A nanobody against primosomal replication protein N

The surface this nanobody covers on Saezia sanguinis primosomal replication protein N has two neighbouring parts: a strand running into a loop, and the end of a helix with the loop that follows it. All structures and binding outcomes here are computed, and none has been checked by experiment.

Target: MNAIDTIGPGQGVNQCHLQARIESLGSDRYTPAGILALDLVLAHQSSQMELGSSRQVVLSIKAVAFGEVAQKLRLADMQSVYVFDGFLASRGRTQQVILHISDFQSV

Starting nanobody: QVQLVESGGGLVQAGGSLRLSCAASGSTSGINVMGWYRQAPGKQRELVAAIARDGDTEYADSVKGRFTLSRDNAKNTVYLQMNSLKPEDTAVYYCNVRIGYDYWGQGTQVTVSS

Predicted complex (target, then binder):
């Protein structure tokens, strides 16, 4: 298996691991198939090393969860910090980035 | 906006029971999640139980099997039945409603004596 074959354009890596708290939760929504969908805003801060210097990072990012993950998240303690796993995508035809949450776990 | 009225706290002996209630009024049409948190002296506020509009419910491990949360959607009221109370359950209990962000009641004291 060649490295080129594993990272070709159609197989691109898109994995996000983000430590954050839940800043806000939207109302329950349902897809046409009846699956629970939940919109979130996640708040992150960290200290990152860049070119040998420490940099403070603060961000808010919109996120979405579906199904069982959404069911767990809507009841989650918003004061707690979690690691969110998922992938990044554009929202529709906009340039707005949204995190699709596949899983989360307590820190 | 949203007003929360808690009731049912008090002093009880270990092994006893209390029932807390919290009624939400005002701008209540957006309430998705209701529940209870508690804060003991010197500790951080912690989740006790939360319930979604459809009845999906979550409990802290420390209260599972002893506490039962229920909700009356028509009255925007949530009830916490607390059985087999322990001194460790002593805390101020805060009603919580979630409309995007968390909103809090003023708290009701629960004291469990040995």
């Amino acid at each position: 298996m060649n490295a080129i074959d594993t990272i070709g354009p159609g197989q691109g890596v898109n994995q996000c691991h983000l430590q954050a708290r839940i800043e806000s939760l939207g109302s329950d929504r349902y897809t046409p198939a009846g699956i629970l969908a939940l919109d979130l805003v996640l708040a992150h801060q960290s200290s990152q090393m860049e070119l040998g210097s420490s940099r403070q990072v603060v961000l808010s990012i919109k996120a979405v969860a579906f199904g069982e993950v959404a069911q767990k998240l809507r009841l989650a303690d918003m004061q707690s910090v979690y690691v969110f796993d998922g992938f990044l995508a554009s929202r529709g035809r906009t340039q707005q980035v949204i995190l699709h949450i596949s899983d989360f776990q307590s820190v | 906006q949203v007003q929360l009225v808690e009731s049912g706290g008090g002093l009880v002996q270990a092994g006893g029971s209390l029932r807390l209630s919290c009624a939400a009024s005002g701008s209540t049409s957006g309430i998705n999640v209701m529940g209870w948190y508690r804060q003991a002296p010197g500790k951080q506020r912690e989740l006790v139980a939360a319930i979604a509009r459809d009845g999906d419910t979550e409990y802290a491990d420390s209260v599972k099997g002893r506490f039962t949360l229920s909700r009356d959607n028509a009255k925007n009221t949530v009830y916490l039945q607390m059985n087999s109370l322990k001194p460790e359950d002593t805390a101020v209990y805060y009603c919580n409603v979630r409309i995007g962000y968390d909103y809090w009641g003023q708290g009701t004291q629960v004291t469990v004596s040995s």

Residues are numbered sequentially along each chain, with no antibody numbering scheme. At the outset, binder Asp54 and Asp56 in CDR2 form salt bridges with target Arg74, while binder Val33, Ala50 and Glu58 rest against target Leu75. CDR3 reaches target Ser24, Leu25 and Met78, and framework Tyr37 meets target Asp77. Each candidate makes replacements in the incumbent, the best binder so far, and is compared with it.

Candidate 1. Incorporating Ala50Arg, Ala52Leu, Asp56Phe and Tyr101Ser is predicted to reduce affinity sharply. No reliable pose emerges, so we can only reason from the old contacts. Two CDR2 alanines lying against target Leu75 and Arg74 become bulky, an acidic partner of Arg74 disappears, and CDR3 gives up the ring resting on target Ser24. Any of these could be responsible.

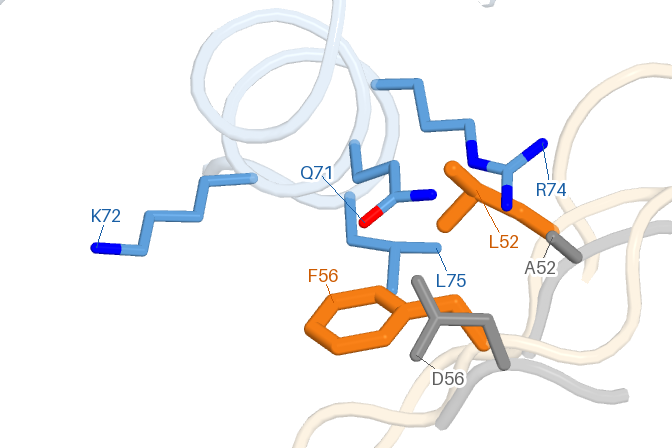
Ala52Leu and Asp56Phe overlaid on the incumbent's pose near target Arg74 and Leu75, with old side chains gray, new ones orange and target residues blue. The close-ups each come from a single predicted structure, whose polar contacts are dashed; the text counts only contacts that most of the models share.

Candidate 2. Introduced into this binder, Thr57Ala and Glu58Lys are about neutral for predicted binding. In CDR2, position 57 only grazes target Leu75 either way, and lysine leans on that leucine as glutamate did, suggesting that the carbon chain matters more than the charge. Framework Trp104 picks up target Gln79, but the incumbent stays.

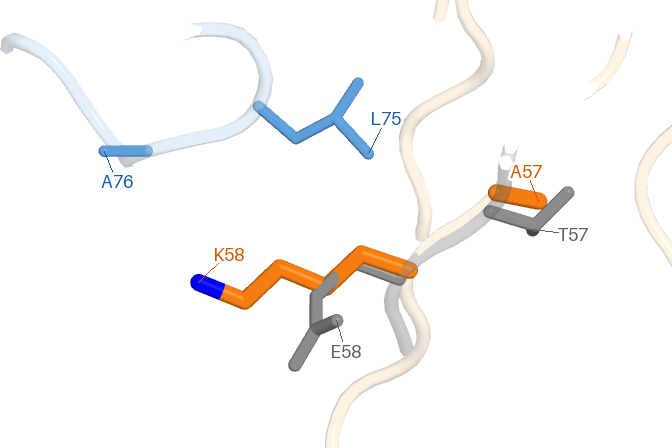
Glu58Lys and Thr57Ala beside target Leu75 and Ala76.

Candidate 3. Consider Asn32His and Asp54Gln. Relative to the incumbent, predicted affinity is much lower, and the binder cannot be placed with confidence. Asn32 in CDR1 only brushed target Asp28, whereas Asp54 paired with target Arg74. Losing that charge is a plausible cause, though the histidine may contribute.

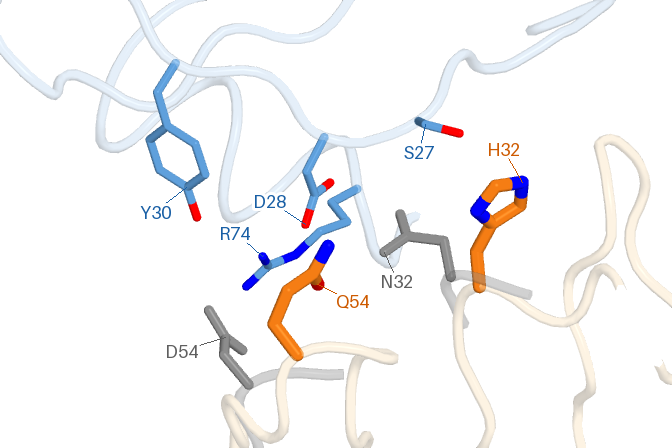
Asn32His and Asp54Gln with target Ser27, Asp28 and Arg74.

Candidate 4. For Asn32Gln, Asp56Glu, Glu58Lys and Gly100Arg, the prediction is an improvement. Gln32, one methylene longer than asparagine, now lies against target Ser27 and hydrogen-bonds to the backbone of target Asp28. Glu56 keeps the salt bridge to target Arg74 and also reaches Leu75, which Lys58 still touches. Arg100 retains glycine's main-chain hydrogen bond with target Leu25. Extra reach may explain the gain, but the credit is shared, and all four replacements enter the new incumbent.

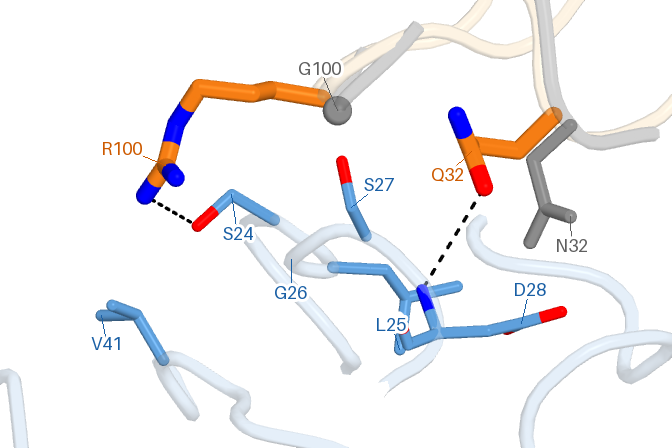
Gly100Arg and Asn32Gln along target Ser24 to Asp28.

Candidate 5. Carrying Thr57Ala and Tyr101Thr, the binder outperforms the incumbent in predicted binding. Position 57 remains marginal to target Leu75. In CDR3, tyrosine lay across target Glu23 and Ser24, while the smaller threonine meets only Ser24, so the contacts do not explain the gain. Both replacements are kept.

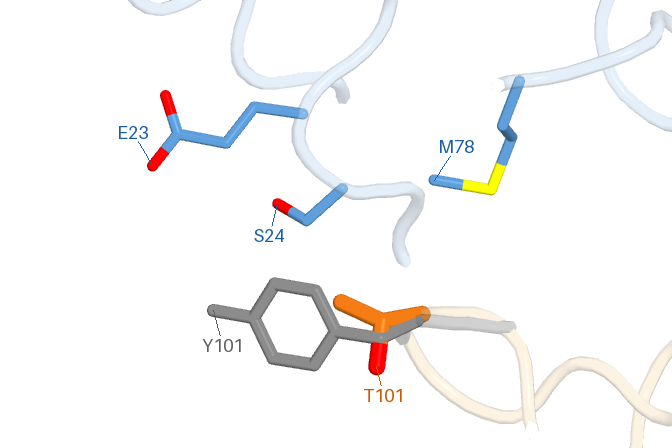
Tyr101Thr near target Glu23 and Ser24.

Candidate 6. The thing to know about Gln32His and Ala50Trp is that they greatly weaken the modelled interaction, leaving no trustworthy pose. Histidine may be unable to reproduce glutamine's hold on target Ser27 and Asp28. Tryptophan also adds a large ring where alanine only skimmed target Leu75, and the two effects cannot be separated.

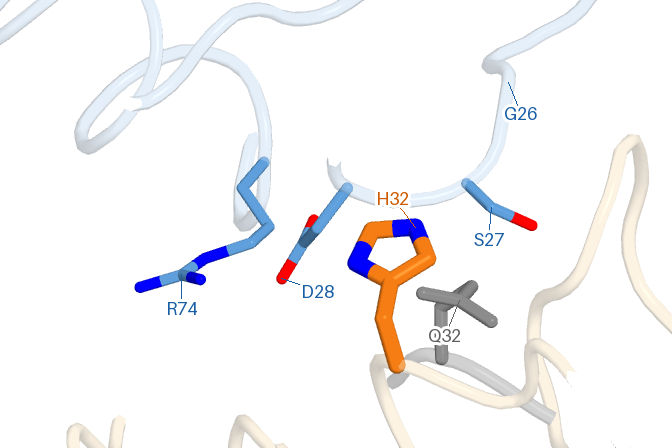
Gln32His near target Gly26, Ser27 and Asp28.

Candidate 7. Incorporating Asp54Glu, Glu56Tyr, Arg98Tyr and Asp102Ala is expected to cut affinity severely. Without a dependable pose, I would suspect positions 56 and 98. Glu56 supplied a salt bridge to target Arg74, while Arg98 in CDR3 touched target Leu25, Arg74 and Met78 and hydrogen-bonded to the Arg74 backbone. By comparison, position 54 stays acidic, and Asp102 hardly reached Met78.

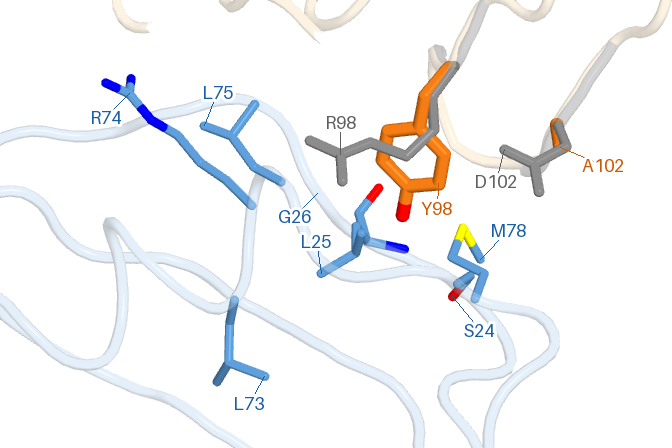
Arg98Tyr and Asp102Ala overlaid on the incumbent's pose near target Leu25, Arg74 and Met78.

Candidate 8. Introduced on its own, Asp102Glu improves predicted binding. Where aspartate in CDR3 fell almost short of target Met78, glutamate lies against it and hydrogen-bonds to target Gln79, so the added methylene seems to supply the necessary reach. Framework Tyr37 and Leu47 gain contacts with target Gln79 and Asp77 respectively, while binder Ala52 eases away from target Arg74. This becomes the incumbent.

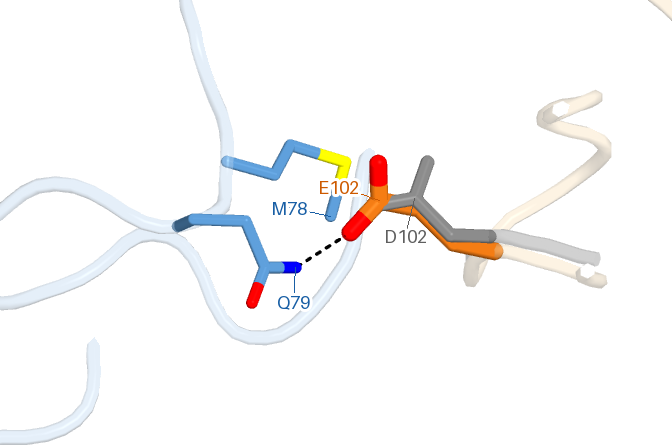
Asp102Glu beside target Met78 and Gln79.

Candidate 9. Consider Gln32Tyr, Val33Tyr, Ala52Arg and Arg100His. Predicted affinity falls far below the incumbent's, with no credible pose. In the incumbent, Gln32 hydrogen-bonds to target Ser27 and Asp28, and Arg100 to target Ser24. Both give way to rings, while positions 33 and 52 grow considerably beside target Leu75. Lost hydrogen bonds and crowding are both possible causes.

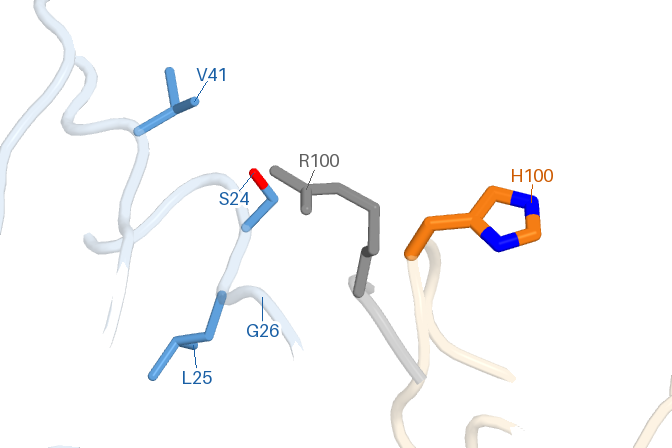
Arg100His overlaid on the incumbent's pose near target Ser24, Leu25 and Val41.

Candidate 10. For Gln32Asn and Ala52Thr, the prediction is a large setback, and the binder's placement is unresolved. Asparagine shortens the reach towards target Ser27 and Asp28, but it was compatible with a pose in the starting design. That casts some suspicion on the branched threonine, placed where alanine just brushed target Arg74 and Leu75.

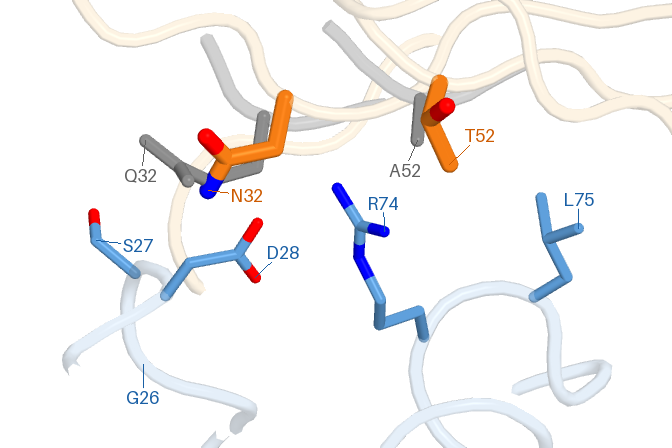
Gln32Asn and Ala52Thr with target Ser27, Asp28, Arg74 and Leu75.

Candidate 11. With Val33Leu and Thr101Ser, the binder falls well behind the incumbent in predicted binding and has no convincing pose. Val33 in CDR1 sat against target Leu75, whereas Thr101 only skirted target Glu23 and Ser24. The longer leucine may fit poorly, although serine could also alter the CDR3 conformation.

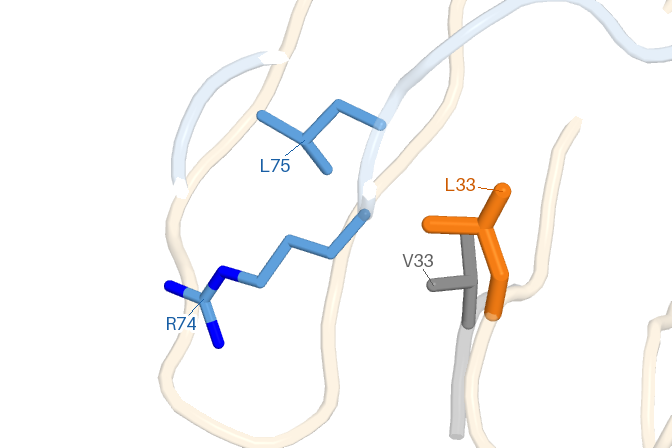
Val33Leu beside target Arg74 and Leu75.

Candidate 12. The thing to know about Ala52Asn is that it alone weakens the modelled interaction drastically, and no reliable pose survives. Alanine made only glancing contact with target Arg74 and Leu75. Since every candidate with a larger residue here has lost its pose, I infer that there is little room at this position.

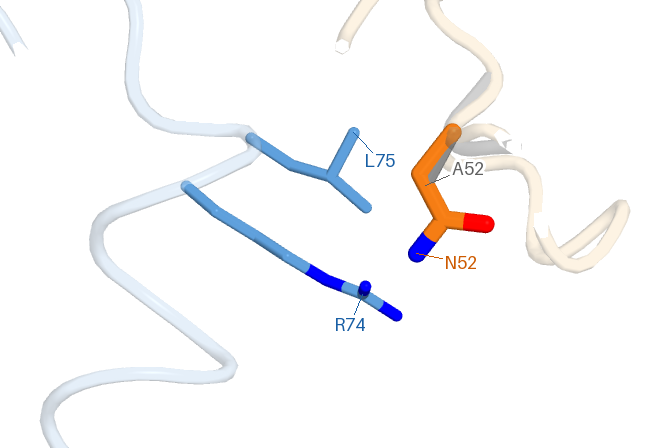
Ala52Asn overlaid on the incumbent's pose beside target Arg74 and Leu75.

Candidate 13. Incorporating Arg100Ile is predicted to lower affinity steeply, leaving the binding mode undefined. Arginine hydrogen-bonded to target Ser24 and paired its main chain with target Leu25. Isoleucine has no polar side chain, but neither did the original glycine, so its branched bulk may also disturb the backbone pairing.

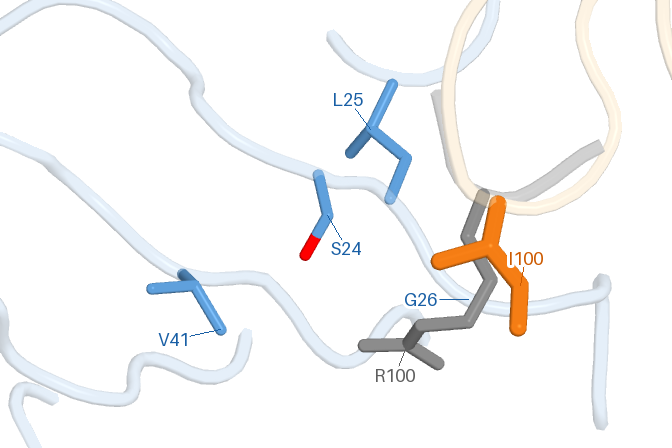
Arg100Ile near target Ser24, Leu25 and Val41.

Candidate 14. Introduced together, the reversions Arg100Gly and Glu102Asp are a major setback for predicted binding. Glycine keeps the main-chain bond to target Leu25 but loses the hydrogen bond to Ser24. Aspartate loses target Gln79 and scarcely reaches Met78. Elsewhere, binder Gln32 trades its packing on target Ser27 and its bond to Asp28 for the Gly26 backbone, and binder Tyr37 loses a hydrogen bond to target Asp77. Shortening these CDR3 side chains appears to affect the wider interface.

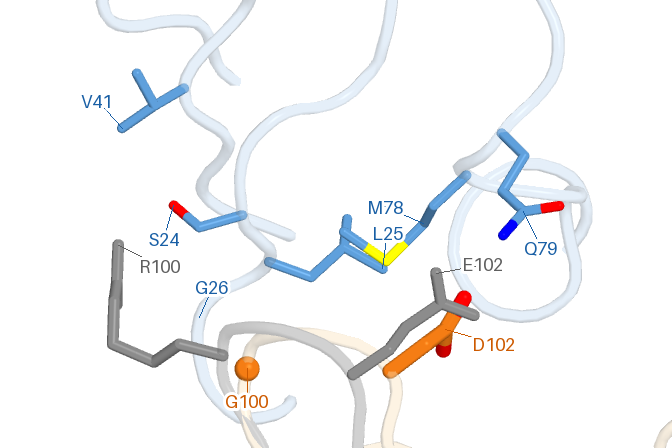
Arg100Gly and Glu102Asp with target Ser24, Leu25, Met78 and Gln79.

Candidate 15. Consider Val33Gln and Arg100Tyr. Expected affinity is greatly lowered, and no pose is well supported. A polar amide replaces the valine against target Leu75, and a rigid ring replaces the flexible arginine that bonded to target Ser24. Either could account for the loss.

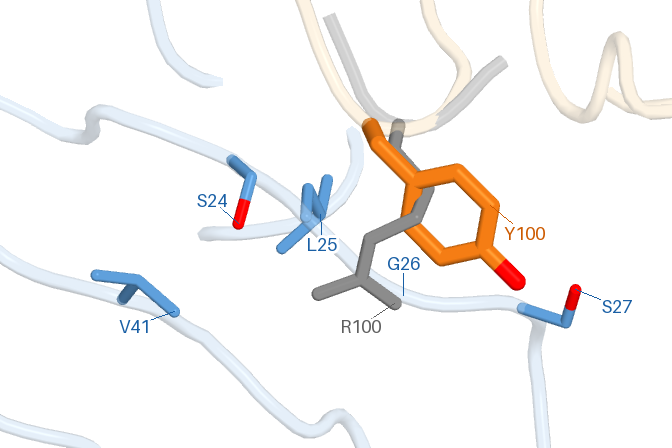
Arg100Tyr near target Ser24 to Ser27.

Candidate 16. For Glu56Asn, the prediction is a large setback. Glutamate formed a salt bridge with target Arg74, hydrogen-bonded to Gln71, and lay against Gln71 and Leu75. The shorter, neutral asparagine only grazes Arg74 and Leu75, and binder Tyr37 also loses target Gln79. This single replacement suggests that the helix calls for an acid here, preferably one with reach.

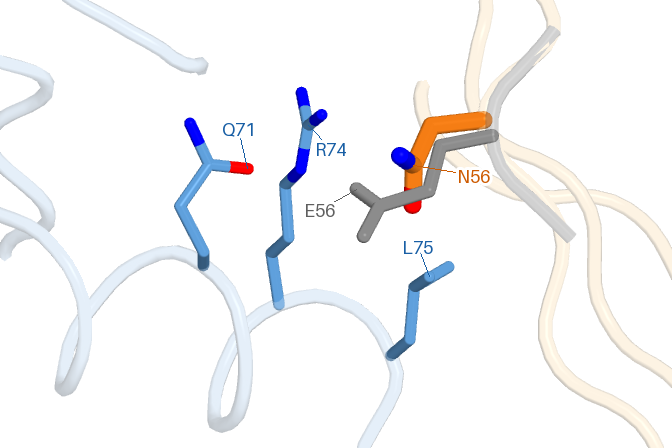
Glu56Asn beside target Gln71, Arg74 and Leu75.

Candidate 17. Carrying Arg98Phe and Glu102Leu, the binder badly underperforms the incumbent in predicted binding, with no settled pose. Both new side chains might seem to suit target Leu25 and Met78, but neither can make the old hydrogen bonds to the target's Arg74 backbone and Gln79. Hydrophobic contact alone is apparently insufficient.

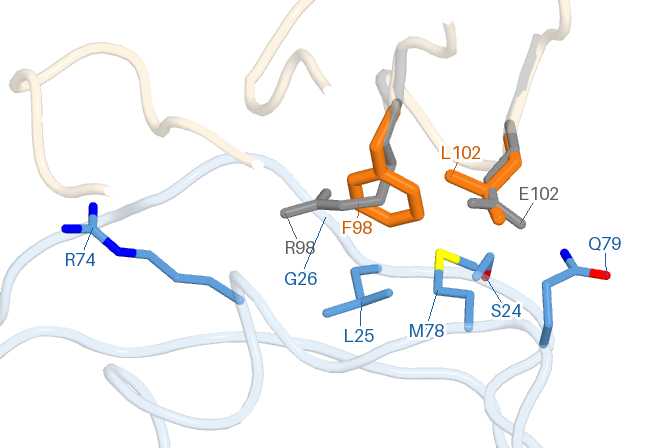
Arg98Phe and Glu102Leu overlaid on the incumbent's pose near target Leu25, Arg74, Met78 and Gln79.

Candidate 18. The thing to know about Gln32Asn, Arg100Gly, Thr101Tyr and Glu102Asp is that they markedly weaken the modelled interaction. These starting residues still engage the target: Asn32 bonds to Asp28, Gly100 pairs with Leu25, Tyr101 covers Glu23 and Ser24, and Asp102 touches Met78. Binder Arg45 replaces Tyr37 against target Gln79, and binder Ala52 returns to target Arg74. The hydrogen bonds to target Ser24, Ser27 and Gln79 are gone, however, which probably outweighs the added packing.

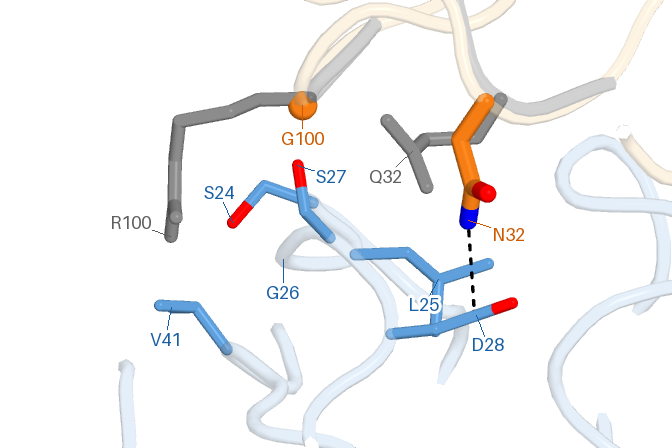
Arg100Gly and Gln32Asn along target Ser24 to Asp28.

Candidate 19. Incorporating Asp54Tyr and Arg100Leu is predicted to reduce affinity heavily, and the complex cannot be modelled with confidence. Tyrosine removes a salt bridge to target Arg74, and leucine removes the hydrogen bond to target Ser24. The result echoes that of isoleucine at position 100, but neither replacement is isolated.

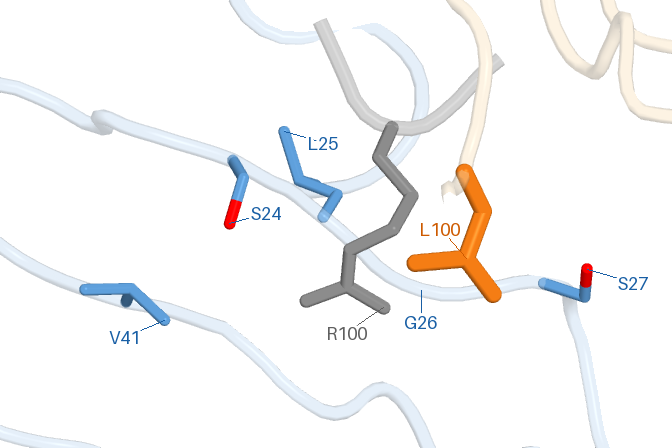
Arg100Leu overlaid on the incumbent's pose near target Ser24, Leu25 and Val41.

The best design overall is candidate 8, carrying Asn32Gln, Asp56Glu, Thr57Ala, Glu58Lys, Gly100Arg, Tyr101Thr and Asp102Glu. Its predicted binding is far better than the starting design's, although the modelled interface is only moderately certain.

Final nanobody: QVQLVESGGGLVQAGGSLRLSCAASGSTSGIQVMGWYRQAPGKQRELVAAIARDGEAKYADSVKGRFTLSRDNAKNTVYLQMNSLKPEDTAVYYCNVRIRTEYWGQGTQVTVSS

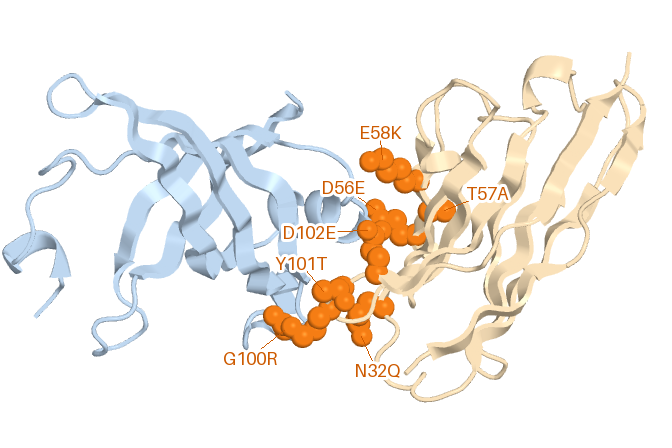
The whole final complex, with the target pale blue, the binder pale orange and side chains that differ from the start as orange spheres.

Against this target, the predictions favor long, flexible polar side chains that both pack and hydrogen-bond. At the helix, they favor acids facing target Arg74: binder Asp54, and Glu56, which also reaches target Gln71. Binder Val33 and Lys58 cover target Leu75, with the charge at 58 apparently unimportant. Binder Arg98 links the two parts of the site, while Glu102 engages target Met78 and Gln79, and framework Tyr37, Leu47 and Trp104 support the same loop. Along the target's strand and its loop, the preference is for Arg100 at Ser24 and Leu25, and Gln32 at Ser27 and Asp28.

The clearest things to avoid, each predicted from a single replacement, are asparagine at binder position 52 or 56 and isoleucine at 100. Combined replacements also argue, less firmly, against enlarging Val33, Ala50 or Ala52, removing the charge at 54, or exchanging the polar contact residues for rings and hydrophobic side chains.